# A minibinder for a nucleotidyltransferase family protein

The binder covers a helix, a loop and an exposed strand edge on its target, a nucleotidyltransferase family protein from a Verrucomicrobiota bacterium. All structures and binding outcomes here are computed, and none is measured.

Target sequence: MVSAVVLAAGMSTRMGRNKLLLTFRDKALVVHAVDTLLESTIGEIIVVLGHESEKVWDQLEDYVGRAPVGAQRRRVRLVKNPDYRDGLSTSVRTGVQAVSPEADAIMIYLADQPLLESADVDRIIEAFAAAKAEDKMIVVPFFKGERGNPVILDASLRDSILGIVGDVGCKGVIKRYPEKIYSIEMENDHVVRDVDDVQAYEKLVG

Starting binder, 77 residues: MSRDERVRRLADRLLRRERRRLAGNPRIRVELEFSRRRDRRTGEERLTVKIVLKDGDNPLIEIEFDEEEVEALLARR

Predicted starting complex, target first:
Amino acid sequence: MVSAVVLAAGMSTRMGRNKLLLTFRDKALVVHAVDTLLESTIGEIIVVLGHESEKVWDQLEDYVGRAPVGAQRRRVRLVKNPDYRDGLSTSVRTGVQAVSPEADAIMIYLADQPLLESADVDRIIEAFAAAKAEDKMIVVPFFKGERGNPVILDASLRDSILGIVGDVGCKGVIKRYPEKIYSIEMENDHVVRDVDDVQAYEKLVG
Amino acid sequence: MSRDERVRRLADRLLRRERRRLAGNPRIRVELEFSRRRDRRTGEERLTVKIVLKDGDNPLIEIEFDEEEVEALLARR
């Protein structure tokens, strides 16, 4: 079972606004992330909040309250990181601490990548099984040589993840184990584009 | 009024508001759960409120708030 930790706690702002509350194609970015994961094979969804957590809750509550009745869905657990101003590592730690002990792997999912689709998520999850067969512990997606997200880390790396500091997120753990990295080439650029990239492109082409 | 009583009163107000918001989908239920949590910074134990939206017995989404966060949520209207 792969558990997603959705990083949604930072004060990453664009023009003075909380980036996660920005609307992209009629949904807030955080809603896109949860929607994509709910339609994937992910086994557990943990959303790490910090800045304006009440506003994020309102968006997600509206989304869930309007969902078709009777659909079976995995539980979305929202957890708050009161230390979000102290660096991205505090949000990763908060999310990983909430991950079920039954998880085999942890996916670190960035909420500001709205082009990600459930098929992209499923392809990365499938790659984890292949990675284990090759004694690898980390799945990193690439597009045309550019390293992307989300990444998957074997649950055995939990203590290493809990020990990270600063603004680097999981990069420090990934750099520590270069021989354990399983790289997967993606068919599209969704893993390497964030909302700023997408909106710049859309303004250019109209 | 004790701090715990204040949290429970705020939570009751929040529950009524959320039930009103979701009345258009009668299969979705809003429930509250109370927990005692230790504040990681101060070490103090405080009463917290978990909001759970359910479809029958199936929890769909949940979040836990402390007193200040419940107040902020209510202030948004």

Each mutant changes the running best, initially this starting binder, and is compared with it.

## The paired strands and their flanks

Binder L22 touches target G65, while I61, on the binder's third strand, nestles among target W57, L60, V64, V76 and L78. Which way would binding move with L22F and I61T?

Prediction: Downward, most likely. F22 meets target E61. T61 hydrogen-bonds to the target's L78 backbone but leaves its L60 and V76, probably filling this greasy pocket poorly.

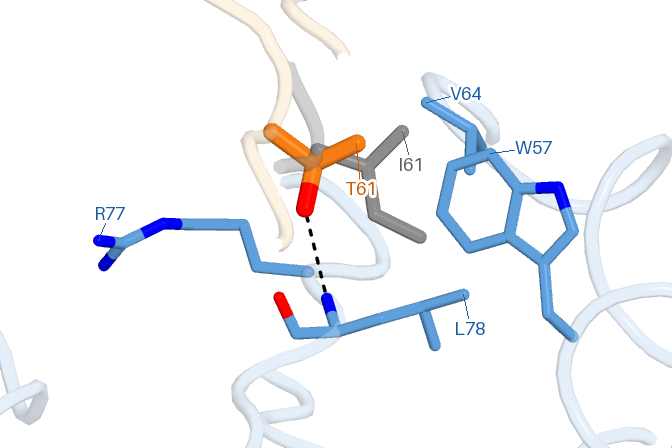
I61T near target W57, V64, R77 and L78, with the old binder overlaid on the new pose (old side chain gray, new orange, target blue). In every panel, a dashed line is a polar contact in that particular model; the text follows the consensus of the predictions, so the two can differ.

Binder L60 touches target V64, and binder E62 meets target R77 and forms a salt bridge with R75. Would an L60G, E62D mutant lose grip?

Prediction: Yes, its grip would loosen. Backbone pairing with the target strand survives, but those side-chain contacts vanish, suggesting that pairing alone is insufficient.

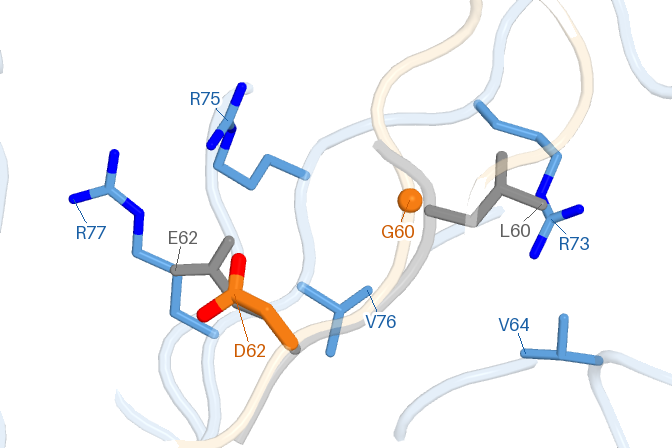
E62D and L60G beside target V64, R73, R75, V76 and R77.

Binder R27 rests on target V69, and binder L73 on target E54 and W57. Is binding better with R27A and L73M?

Prediction: No, about the same. A27 still reaches V69, while M73 keeps only E54, apparently a tolerable loss.

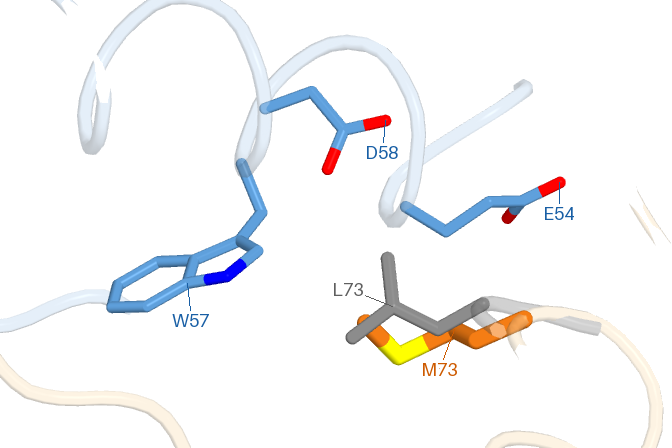
L73M beside target E54, W57 and D58.

Binder E18 lies against the like-charged target E61, and binder I61 occupies the pocket. Where would E18Y and I61V take binding?

Prediction: Most likely down. Y18 hydrogen-bonds to target W57, but the shorter V61 misses target L60 and L78. An underfilled pocket may outweigh the relief from repulsion.

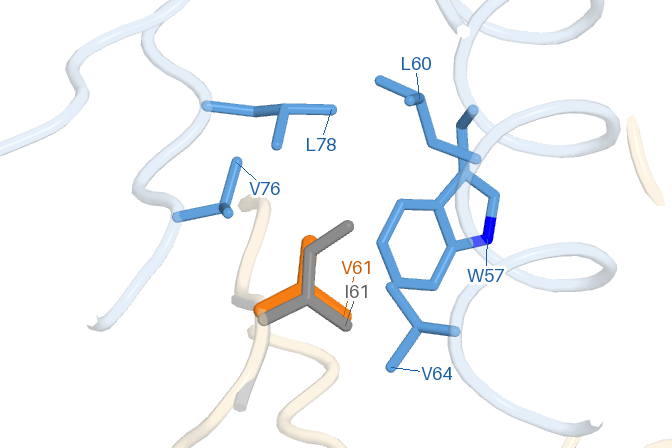
I61V among target W57, L60, V64, V76 and L78.

Binder D55 grazes target V69 and G70, while binder E62 pairs with target R75. Would D55E and E62F loosen the hold?

Prediction: Yes, it would slacken. E55 remains marginal. F62 lies against target R77 but loses the R75 salt bridge and the backbone bond to target V76, the likelier cause.

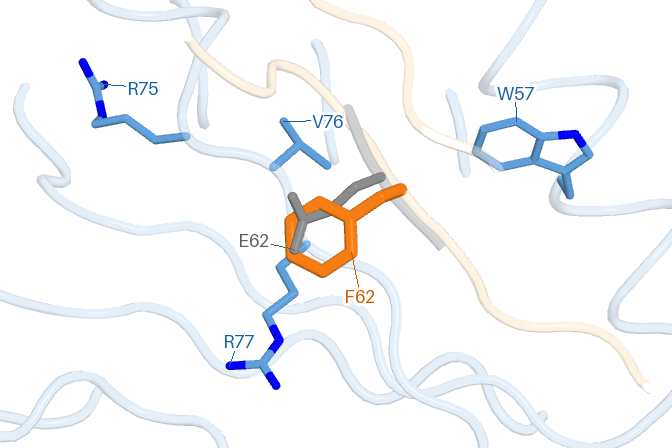
E62F beside target W57, R75, V76 and R77.

## The binder's loops

Binder R27 touches target V69, and binder R41 has no lasting contact. Do R27D and R41D improve binding?

Prediction: No, it is little changed. Neither aspartate holds the target, so the V69 contact seems dispensable.

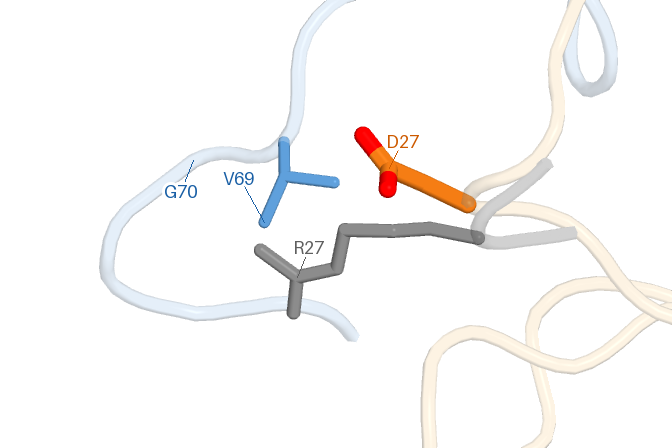
R27D near target V69 and G70.

## Around the target helix

Binder I61 sits in the pocket, and binder I63 touches target W57, L78 and K80. If the running best acquires I61L and I63T, which way does binding move?

Prediction: Upward, most likely. L61 trades target L78 for E61, while T63 keeps W57 and L78 and hydrogen-bonds to the latter's backbone. Binder R17 also gains a salt bridge to target D58. The fit may be snugger, though neither change is tested alone. Both carry forward.

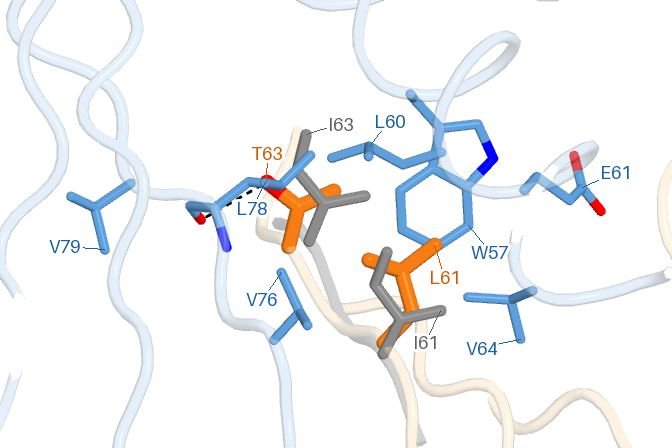
I61L and I63T among target W57, L60, E61, V64, V76, L78 and V79.

Binder R21 forms salt bridges with target D58, E61 and D62, and binder D55 brushes target G70. Would an R21Y, D55F mutant lose grip?

Prediction: Yes, severely. No reliable binding arrangement emerges. Removing the positive charge facing this acidic patch is a plausible cause, although F55 may contribute.

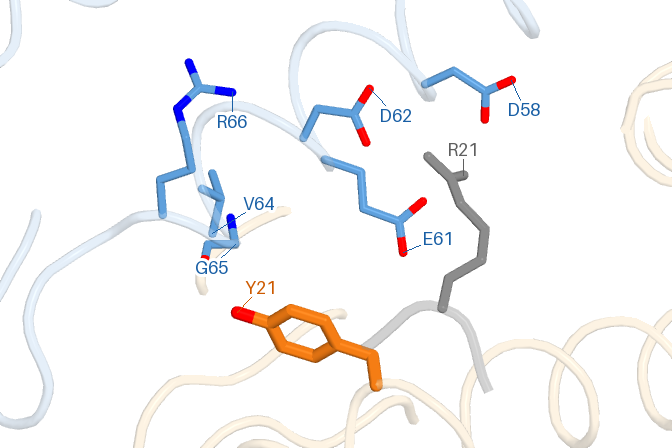
R21Y, overlaid on the earlier pose, near target D58, E61, D62, V64, G65 and R66.

Binder L53 touches target W57 and E61, and binder L60 touches target V64 and R73. Is binding stronger with L53F and L60Q?

Prediction: No, far weaker. F53 adds target V64, but Q60 retains only its backbone bond. Lost hydrophobic packing or crowding by the ring could be responsible.

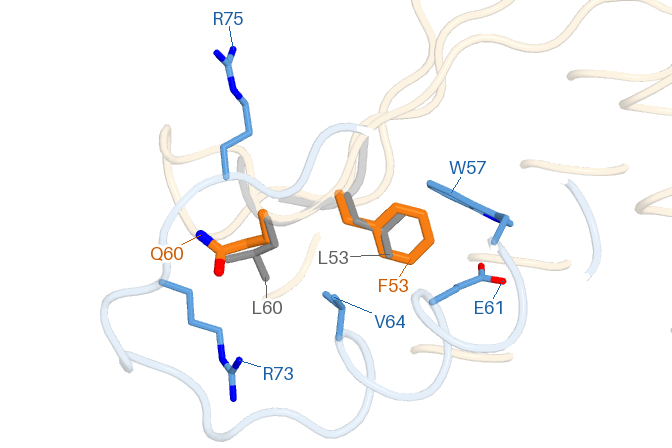
L60Q and L53F beside target W57, E61, V64, R73 and R75.

Binder R27 meets target V69, and binder L61 fills the pocket. How would binding respond to R27Q and L61A?

Prediction: It would probably fall sharply. Q27 keeps V69, but A61 reaches only target W57. Since position 27 has tolerated other changes, the emptied pocket is the likely explanation.

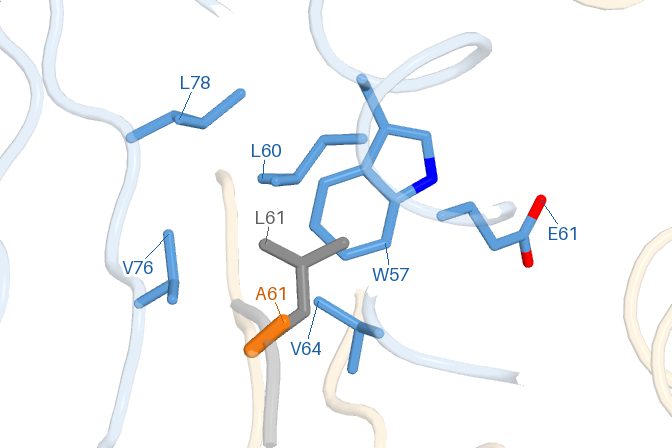
L61A among target W57, L60, E61, V64, V76 and L78.

Binder F65 touches target S53 and W57, while binder R76 lies along target E54 and K55 and forms a salt bridge with D58. Would F65L and R76K cost grip?

Prediction: Yes, the hold would weaken. L65 loses steady contact, and K76 stays against K55 and D58 without the salt bridge. Both replacements may lack the necessary reach.

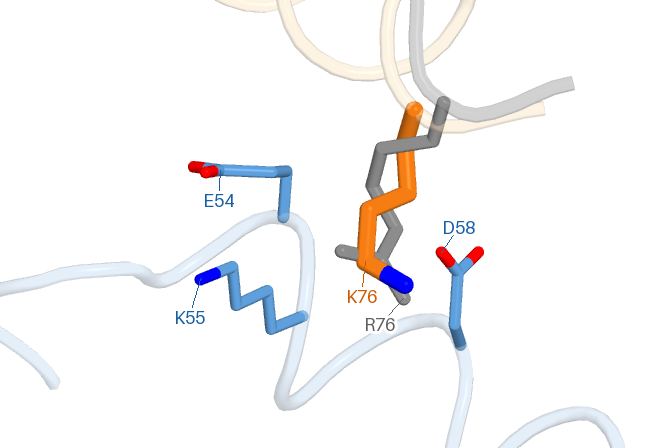
R76K beside target E54, K55 and D58.

Binder L60 touches target V64 and R73, and binder L73 covers target E54 and W57. Does the binder do better with L60F and L73H?

Prediction: No, much worse. F60 keeps V64 but loses R73, and H73 swaps its packing for a hydrogen bond to target D58. Methionine at 73 also left W57 without evident cost, so that loss alone seems an inadequate explanation.

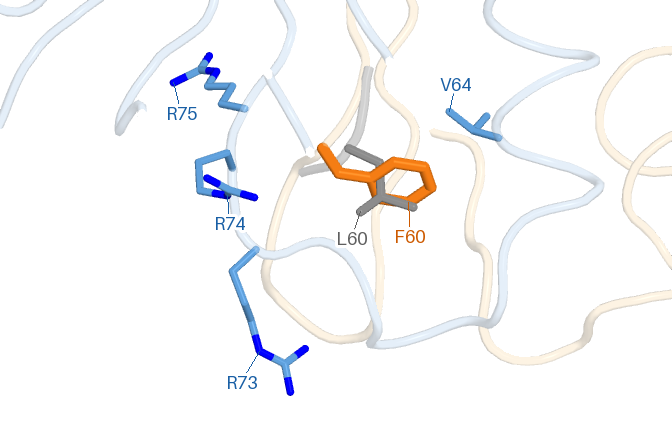
L60F beside target V64, R73, R74 and R75.

Binder L61 lies in the pocket, and binder A72 touches target E54. Which direction would binding take with L61K and A72M?

Prediction: Steeply downward, most likely. The model finds no dependable complex. Burying a charge among hydrophobic side chains is probably costly, though M72 could also interfere.

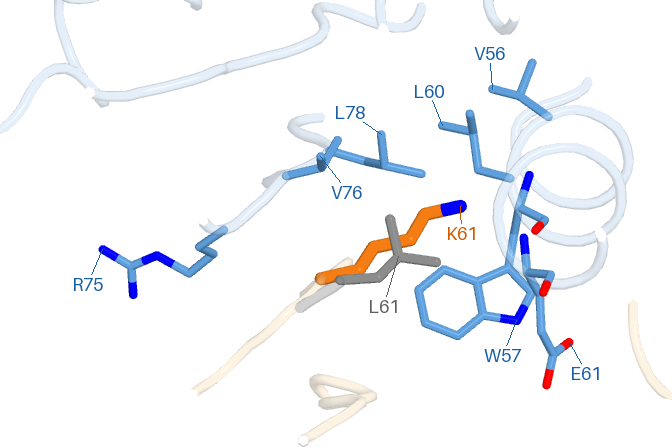
L61K, overlaid on the earlier pose, among target V56, W57, L60, E61, R75, V76 and L78.

## The target's strand arginines and the binder's second helix

In the running best, binder E62 forms salt bridges with target R75 and R77, and binder L73 covers target E54 and W57. Would an E62K, L73A mutant lose grip?

Prediction: Yes, a great deal. The binder relocates, with K62 at target T23 and D26, and A73 at target G16. Repulsion from the arginines may disfavor the original site.

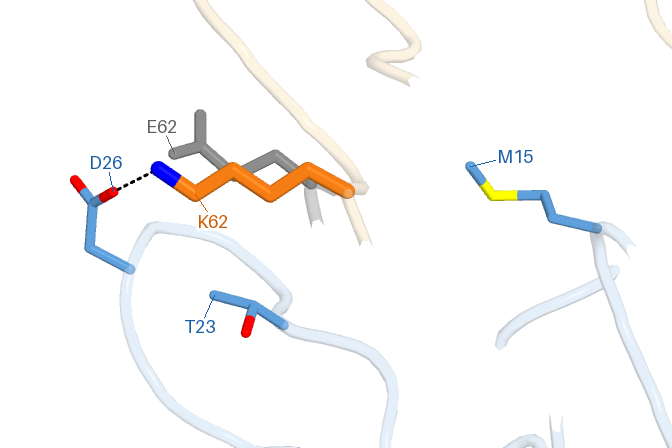
E62K near target M15, T23 and D26, with the old binder overlaid on the new pose.

Binder E62 pairs with those arginines, while binder E69 hydrogen-bonds to target S53 and pairs with K80. Do E62Q and E69R strengthen binding?

Prediction: No, it is far worse, with no convincing placement. Each change removes an acid facing positive target residues, which probably spoils the charge match.

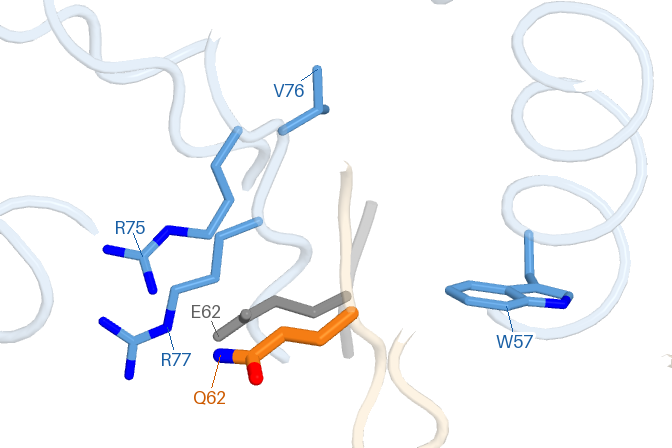
E62Q, overlaid on the earlier pose, near target W57, R75, V76 and R77.

With binder E62 at the target's arginines and binder L73 on its E54 and W57, where would E62S and L73I send binding?

Prediction: Down, most likely. The binder shifts, with S62 bonding to the target's T23 backbone and I73 skimming its G16. Losing the glutamate may again unsettle the strand pairing.

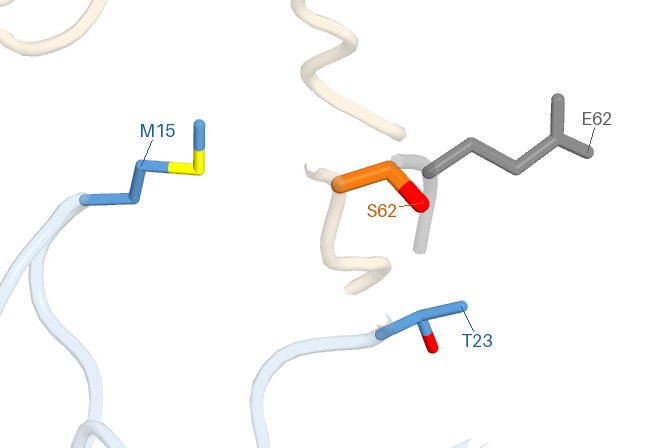
E62S near target M15 and T23, with the old binder overlaid on the new pose.

## The binder's loops and first helix

Binder R27 touches target V69, while binder R40 has no steady partner in the running best. Would R27A and R40H loosen the grip?

Prediction: No, it would tighten. A27 keeps V69, H40 meets target P82, and binder E18 gains a hydrogen bond to target W57. R27A was part of a neutral mutant earlier, hinting at H40 without isolating it. Both changes are kept.

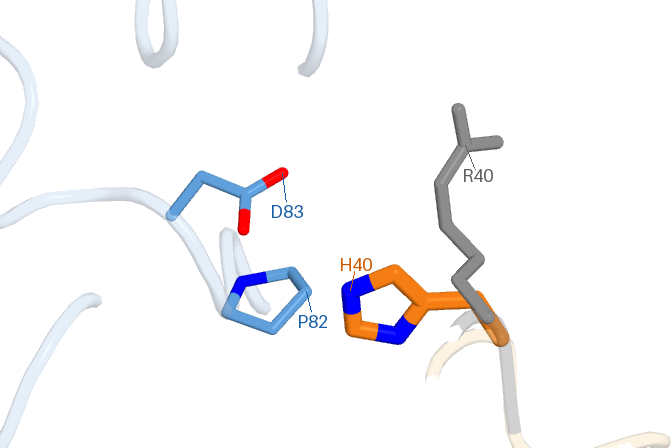
R40H near target P82 and D83.

Binder E18 bonds to target W57 but sits near the acidic target D58 and E61, and binder L47 makes no lasting contact. Is binding better with E18S and L47I?

Prediction: Yes, better. S18 hydrogen-bonds to target E61, plausibly replacing repulsion with attraction, while I47 stays off the target. The H40 contact and the T63 hydrogen bond disappear, so neither seems essential. Both changes carry forward.

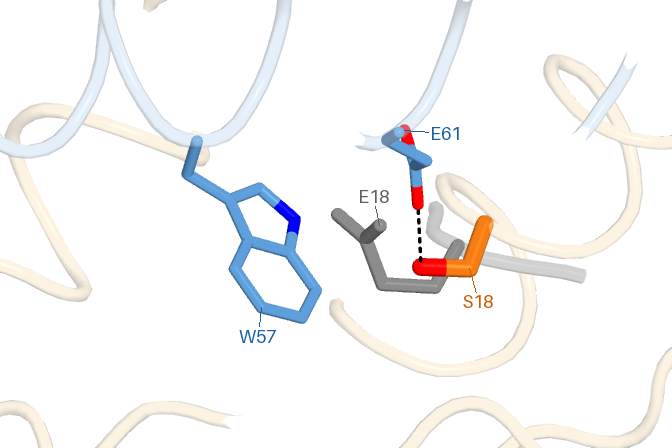
E18S beside target W57 and E61.

## What the target wants

The overall best combines E18S, R27A, R40H, L47I, I61L and I63T. It is predicted to bind far better than the start, with a confidently modelled interface.

Final binder: MSRDERVRRLADRLLRRSRRRLAGNPAIRVELEFSRRRDHRTGEERITVKIVLKDGDNPLLETEFDEEEVEALLARR

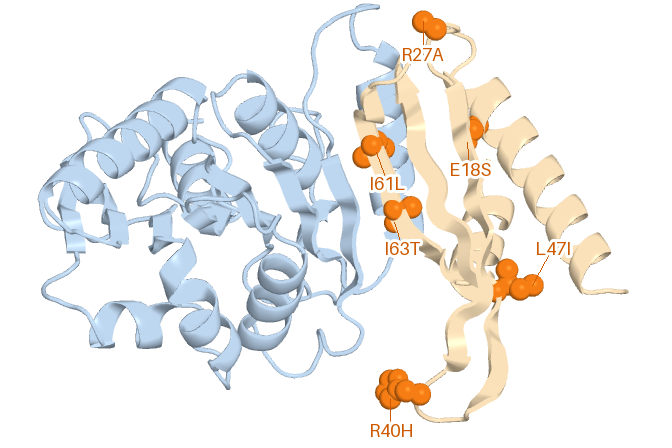
The final complex, with the target pale blue, the binder pale orange and side chains differing from the start as orange spheres.

The predictions favor a binder strand paired with the backbone of target V76 and L78. It carries leucine at 60 against target V64, leucine at 61 in the pocket beside target W57, and glutamate at 62 facing target R75 and R77. Binder I51, L53, T63, F65 and L73 surround W57 with packing surface.

Around this core, they favor matched charges: binder R17, R21 and R76 toward the target helix's acids, a small neutral serine at binder position 18, and binder E69 toward target K80. Binder positions 27 and 41 appear permissive.

Because the changes come in pairs, individual blame is uncertain. Still, the predictions argue against shrinking or charging binder position 61, replacing its L60 or E62, or giving up the salt bridges of its R21, E69 and R76.